# Shaping a minibinder against a HigA antidote protein

A tyrosine on a helix, flanked by glutamates and nonpolar side chains, marks the binding site on this target, a HigA family addiction module antidote protein from Chloroflexota.

Target sequence: MATDLRLHSDLAIPPGEYVAEELALRGMSQRELAESLGWPPRALSGFIRGKRRVSADMAIDLERVLGTPAHVWLGLQSEYDLITAVNRRGARATAS

Starting binder, 63 residues: MSYYELLRIAFLNGDVESHFYYKDKYEELARENASKMTEEEYREYIRGQLQLRIDDFEILYVQ

Computed backbone of the complex, before any changes:
Amino acid sequence: MATDLRLHSDLAIPPGEYVAEELALRGMSQRELAESLGWPPRALSGFIRGKRRVSADMAIDLERVLGTPAHVWLGLQSEYDLITAVNRRGARATAS
Amino acid sequence: MSYYELLRIAFLNGDVESHFYYKDKYEELARENASKMTEEEYREYIRGQLQLRIDDFEILYVQ
């Protein structure tokens, strides 16, 4: 199930997926998190679905509310971007 | 003993080289098994990955 969405990326995990699992672990709703962050609910849901990148401002807010260091959130974004780019470049090379 | 358990032990002992060695093996094994994970195994993997990054941050920037 979960693995088919990643066939073209070698375990490229969007940062929002980590937040979704953290919410599940804490028993916290997206609404509760958005209120604590001071974000519009749409901004949080877009982030969780992988539609928004982690900015420095977002990382600071996430650290404040969830405790995970801001550097970790920014690093997760950088890892996702790098893995995605490498996988895309490899797929393009193979196709050519 | 699993690579995740080994990397945790290395982290707790301050053995930075072993921590990163077992982390690389753990991630390599996960890539090989990605198509086989149940949803529960994948969620556990995601949670473990976050903990790894928190631990790595502590090694690199706090201690």
């Amino acid at each position: 199930m979960a693995t088919d969405l990643r066939l073209h990326s070698d375990l490229a995990i969007p940062p929002g997926e980590y937040v979704a699992e953290e919410l599940a672990l804490r028993g916290m709703s997206q609404r509760e998190l958005a209120e604590s962050l001071g974000w519009p609910p749409r901004a949080l849901s877009g982030f969780i679905r992988g539609k928004r990148r982690v900015s420095a401002d977002m990382a600071i807010d996430l650290e404040r509310v969830l405790g995970t260091p801001a550097h970790v959130w920014l690093g997760l974004q950088s890892e996702y971007d790098l893995i995605t780019a490498v996988n895309r470049r490899g797929a393009r090379a193979t196709a050519s | 003993m699993s690579y995740y358990e080994l990397l945790r032990i290395a982290f707790l002992n301050g053995d930075v080289e072993s921590h990163f060695y077992y982390k690389d093996k753990y991630e390599e094994l996960a890539r090989e098994n990605a198509s086989k994970m149940t949803e529960e195994e994948y969620r556990e993997y995601i949670r473990g990955q976050l903990q790894l990054r928190i631990d790595d941050f502590e090694i690199l920037y706090v201690q």

All structures here are modelled, so every effect on binding is a prediction, not a measurement. Edits always refer to the binder, and each mutant is compared with the parent sequence, the best design up to that point.

## Mutant 1: E27I/E39W

Problem: Is this binder improved by E27I/E39W?

Solution: It appears not; predicted binding worsens, and the pair is dropped. Neither glutamate, on binder helices 2 and 3, has a steady target contact. The replacements cannot be placed reliably, so contacts explain nothing and neither edit can be singled out.

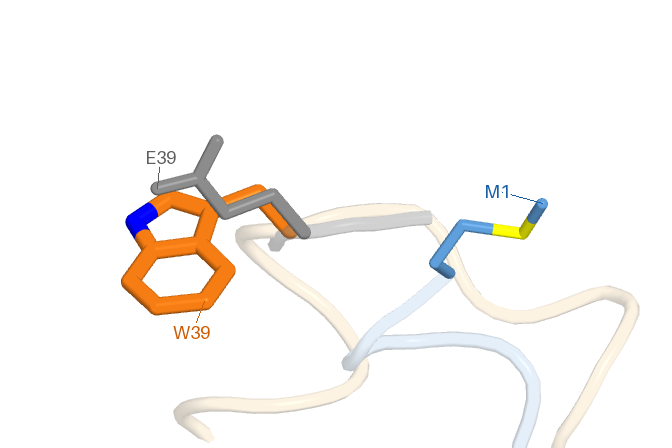
E39W beside target M1, with the old side chain gray, the new one orange and the target's residue blue. Here and below, any dashes link polar atoms that lie close in one sampled model; the text follows the consensus of the predictions, so the two can differ.

## Mutant 2: R53E

Problem: Does R53E leave binding better or worse than in the parent sequence?

Solution: Better, by prediction, and the edit is kept. On helix 3, arginine lies against target L76 and forms a salt bridge with target E79; glutamate retains only the L76 contact. Meanwhile, binder M37 gains target L11, and binder Y42 gains target L11 and I13. This added packing may outweigh the lost bridge.

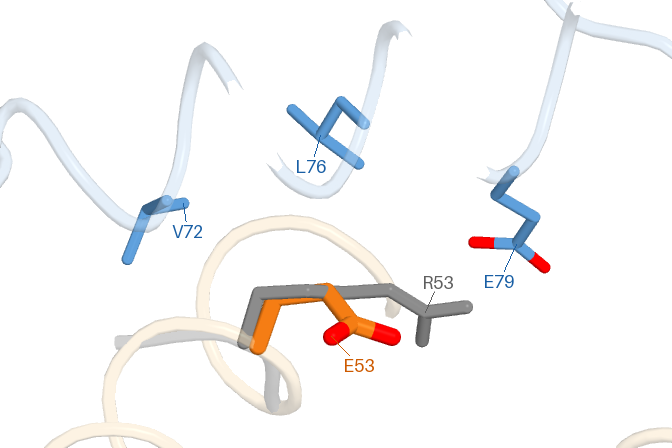
R53E with target V72, L76 and E79.

## Mutant 3: E53A

Problem: What binding outcome is expected from E53A?

Solution: Likely comparable to the parent sequence, so E53 stays. Alanine touches target L76 just as glutamate does. This suggests that the preceding gain comes from removing arginine more than from adding a negative charge.

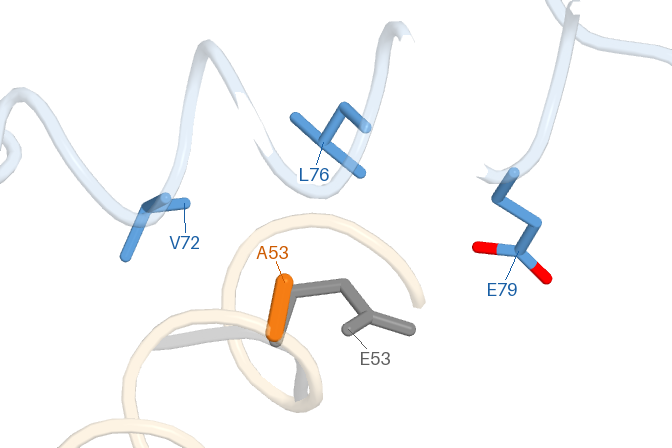
E53A with target V72, L76 and E79.

## Mutant 4: Q49K

Problem: Does Q49K improve the binder?

Solution: It appears so in the model, and K49 carries forward. Like glutamine, lysine at this helix 3 position rests against target Y18, but it adds a salt bridge to target E79. Its hydrocarbon stem and positive tip plausibly suit an aromatic ring with an acid nearby.

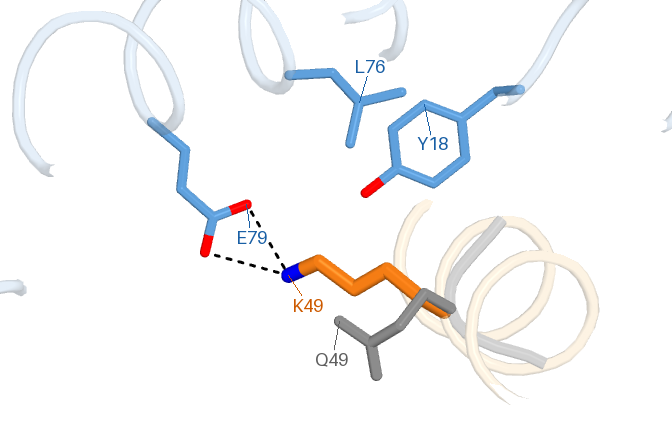
Q49K with target Y18, L76 and E79.

## Mutant 5: R31W

Problem: Is binding better or worse with R31W?

Solution: Neither; predicted binding looks about equal, and R31 stays. From helix 2, arginine touches target S9, whereas tryptophan meets target L7 and L11. Trading a polar neighbour for two leucines brings no evident benefit.

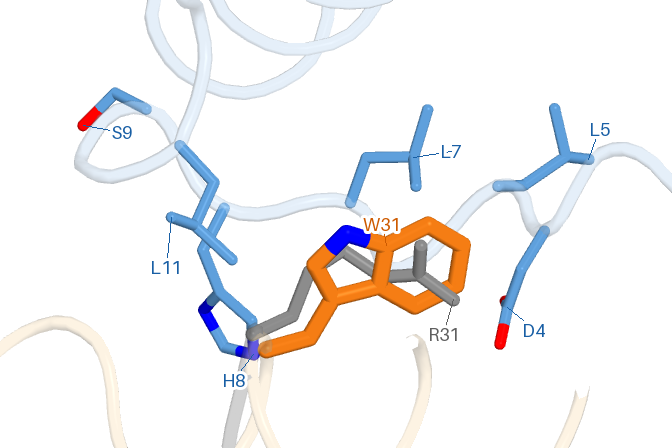
R31W with target residues including L7, S9 and L11.

## Mutant 6: A30L/M37L

Problem: How is A30L/M37L expected to affect binding?

Solution: It is predicted to be far weaker, so neither edit is kept. Binder A30 on helix 2 grazes target L11, and binder loop residue M37 packs against it. Neither new leucine holds a steady contact, and binder Y42 loses target L11 and I13. The fit around this target loop seems sensitive to shape, though either edit could be responsible.

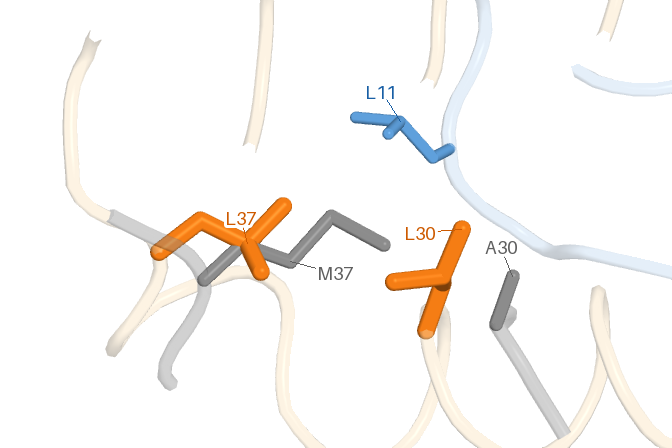
A30L/M37L with target L11.

## Mutant 7: R43K

Problem: Is R43K an improvement?

Solution: It appears not; predicted binding hardly changes, and R43 remains. Both positive side chains reach from helix 3 to target E21, as befits a conservative swap. Elsewhere, binder I46 gains packing with target E17, while binder R47 loses its packing with target E21.

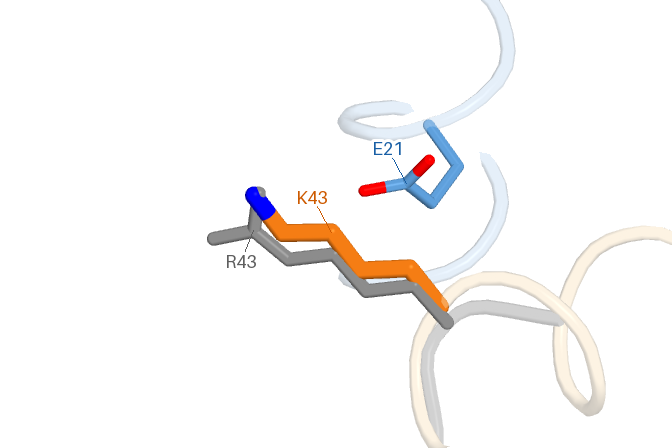
R43K with target E21.

## Mutant 8: I46W

Problem: With I46W, does the binder hold the target better or worse than the parent sequence does?

Solution: Far worse, the model predicts, so I46 stays. This helix 3 isoleucine nestles among target I13, Y18 and E21, while tryptophan has no dependable modelled position. The large ring probably does not fit, although the structure cannot confirm that.

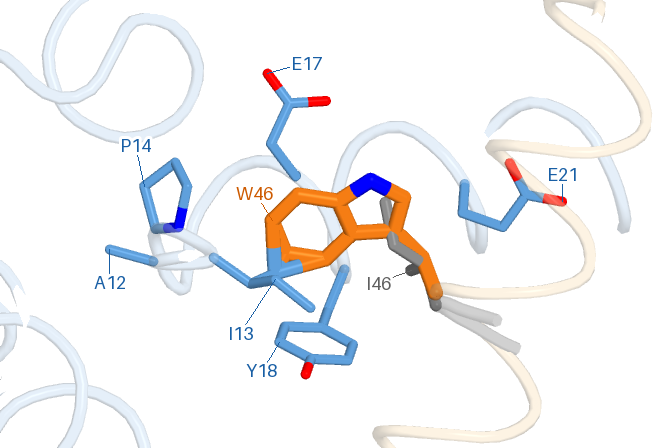
I46W with target residues including I13, Y18 and E21.

## Mutant 9: Y42R/D56T

Problem: What is the expected effect of Y42R/D56T?

Solution: Binding is expected to improve, and both helix 3 edits carry forward. Tyrosine packs with target L11, I13 and E17 and hydrogen bonds to E17; arginine exchanges all this for a salt bridge to E17. Binder I46 also gains target E17, and binder L50 gains target W73. Position 56 has no steady contact before or after. Charge pairing is a plausible cause, but the two edits are not tested separately.

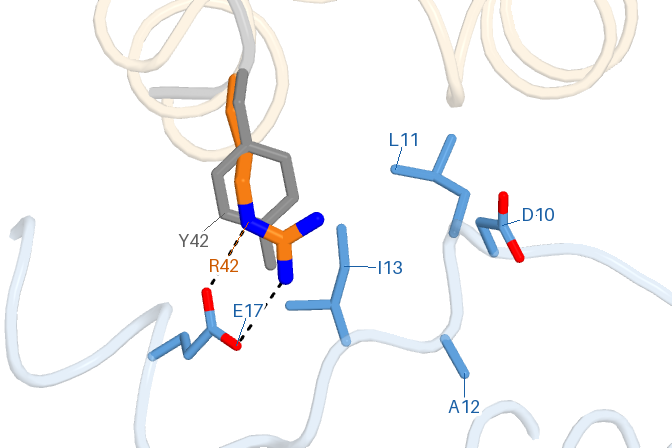
Y42R with target residues including L11, I13 and E17.

## Mutant 10: R47H

Problem: Is the binder improved by R47H?

Solution: It appears not; computed binding is much the same, and R47 stays. On helix 3, arginine touches target E21 and L25 and forms a salt bridge with E21. Histidine keeps only L25, while binder R31 and R43 lose target S9 and E21, respectively. This bridge therefore seems dispensable.

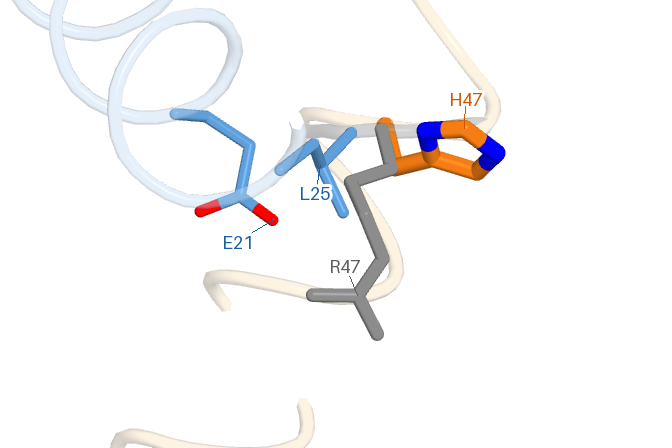
R47H with target E21 and L25.

## Mutant 11: Y45V

Problem: Does the Y45V mutant bind better or worse than the parent sequence?

Solution: Worse, by prediction, so Y45 is retained. The helix 3 tyrosine covers target L11 and I13, but valine only brushes L11. Binder M37 also loses target L11, although binder L50 gains target Y18. Valine is probably too short to cover this nonpolar patch.

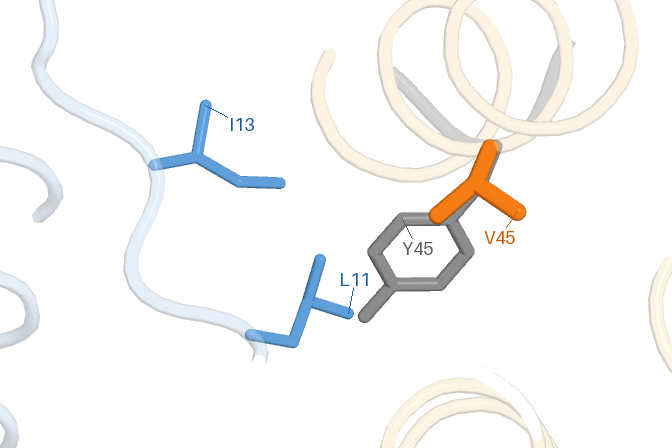
Y45V with target L11 and I13.

## Mutant 12: V62L

Problem: How is V62L expected to compare with the parent sequence?

Solution: Predicted binding is comparable, and V62 stays. At the end of helix 3, neither side chain steadily touches the target, so the extra carbon presumably has little to offer.

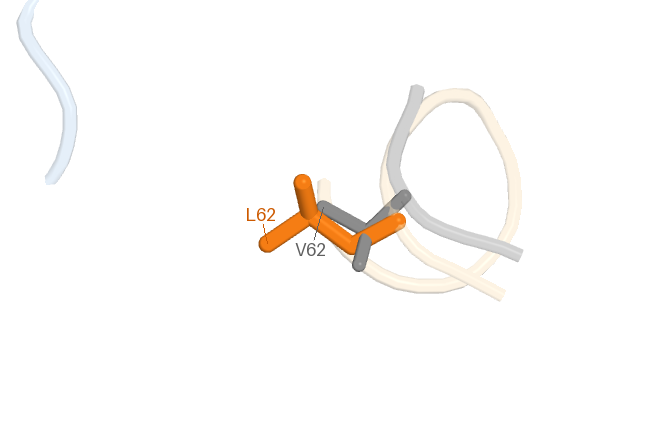
V62L, with no target residue close enough to draw.

## Mutant 13: K23A

Problem: Does K23A improve this binder?

Solution: It appears so; predicted binding improves, and A23 is kept. Neither lysine nor alanine at this helix 2 position has a steady target contact, so the contacts do not explain the gain.

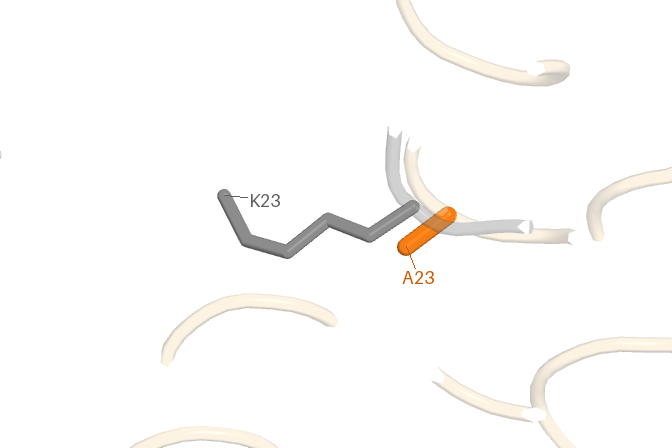
K23A, with no target residue near enough to show.

## Mutant 14: R31Y

Problem: Does R31Y leave binding better or worse?

Solution: Neither; modelled binding looks about equal, and R31 remains. Arginine now only skims target L11. Tyrosine packs against target L7, L11 and I83 and hydrogen bonds to target E79. As with tryptophan, more contacts here do not make a better design.

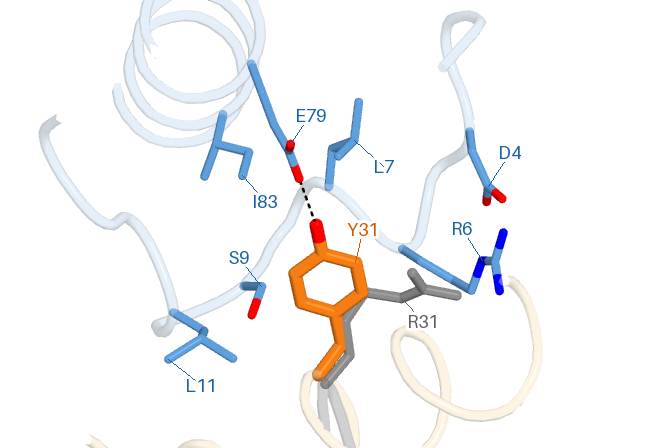
R31Y with target residues including L7, L11, E79 and I83.

## Mutant 15: R31E/R42K

Problem: What binding outcome is expected from R31E/R42K?

Solution: Likely comparable, and the parent sequence stands. In place of arginine's light touch on target L11, binder E31 contacts target S9 and hydrogen bonds to it and to the backbone of target D10. However, it also sits near D10's negative charge, which may offset those bonds. Binder K42 preserves the salt bridge to target E17, suggesting that either positive residue serves.

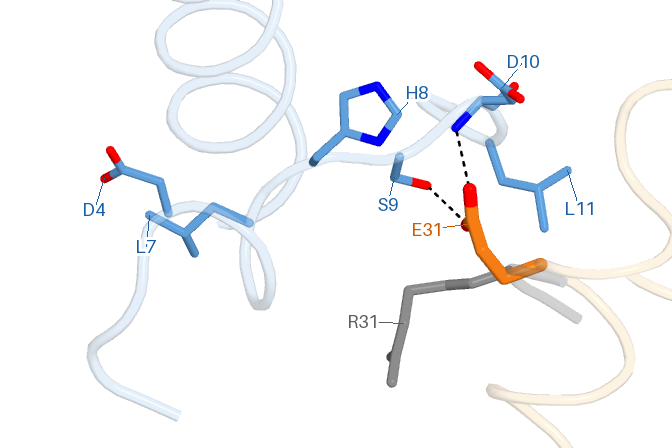
R31E with target residues including S9, D10 and L11.

## Mutant 16: Y21F

Problem: Is this binder improved by Y21F?

Solution: It appears not; predicted binding is about unchanged, and Y21 stays. Neither ring makes steady target contact from helix 2, so the hydroxyl seems unimportant to the interface.

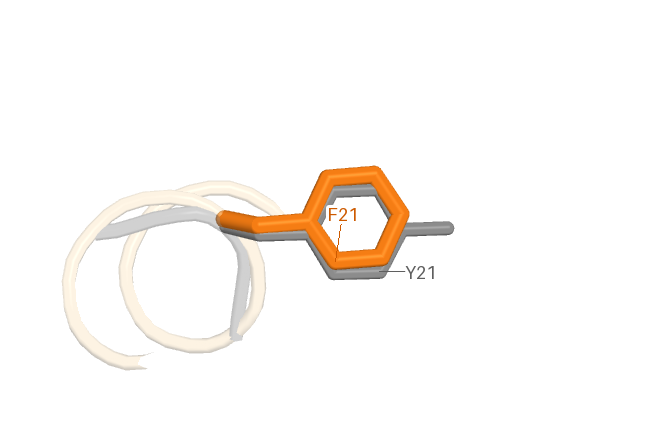
Y21F, with no target residue close enough to draw.

## What does this target want from a binder?

The best design is mutant 13, which carries K23A/Y42R/Q49K/R53E/D56T and is predicted to bind far better than the start, with a confidently modelled interface.

Final sequence: MSYYELLRIAFLNGDVESHFYYADKYEELARENASKMTEEERREYIRGKLQLEIDTFEILYVQ

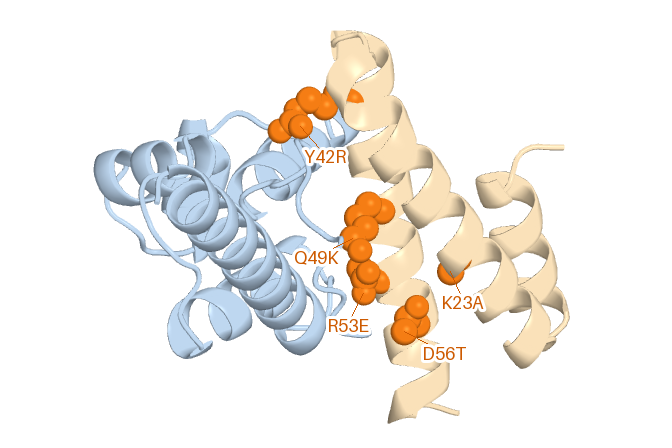
The whole final complex, with the target pale blue, the binder pale orange and side chains that differ from the start as orange spheres.

The predictions favor an interface carried by binder helix 3, with closely fitted nonpolar side chains. These include isoleucine at 46 against target I13 and Y18, and a tyrosine ring at 45 over target L11 and I13, supported by binder loop residue M37. Farther along, binder L50 meets target W73, binder I54 meets target T68, and binder F57 meets target P69, H71 and V72, though no mutant tests these three positions.

Around that core, the predictions favor positive side chains at binder 49 and probably 42, paired with target E79 and E17, respectively. Not every salt bridge helps: glutamate or alanine is preferred to arginine at binder 53, even though E53 ends up near the like charge of target E79, and the bridge from binder 47 appears optional. Alanine at binder 23 is favored for reasons the contacts leave open.

The predictions argue against a bulky ring at binder 46, a short side chain at 45, and the pairs A30L/M37L and E27I/E39W. Extra contacts from binder 31 bring no expected gain.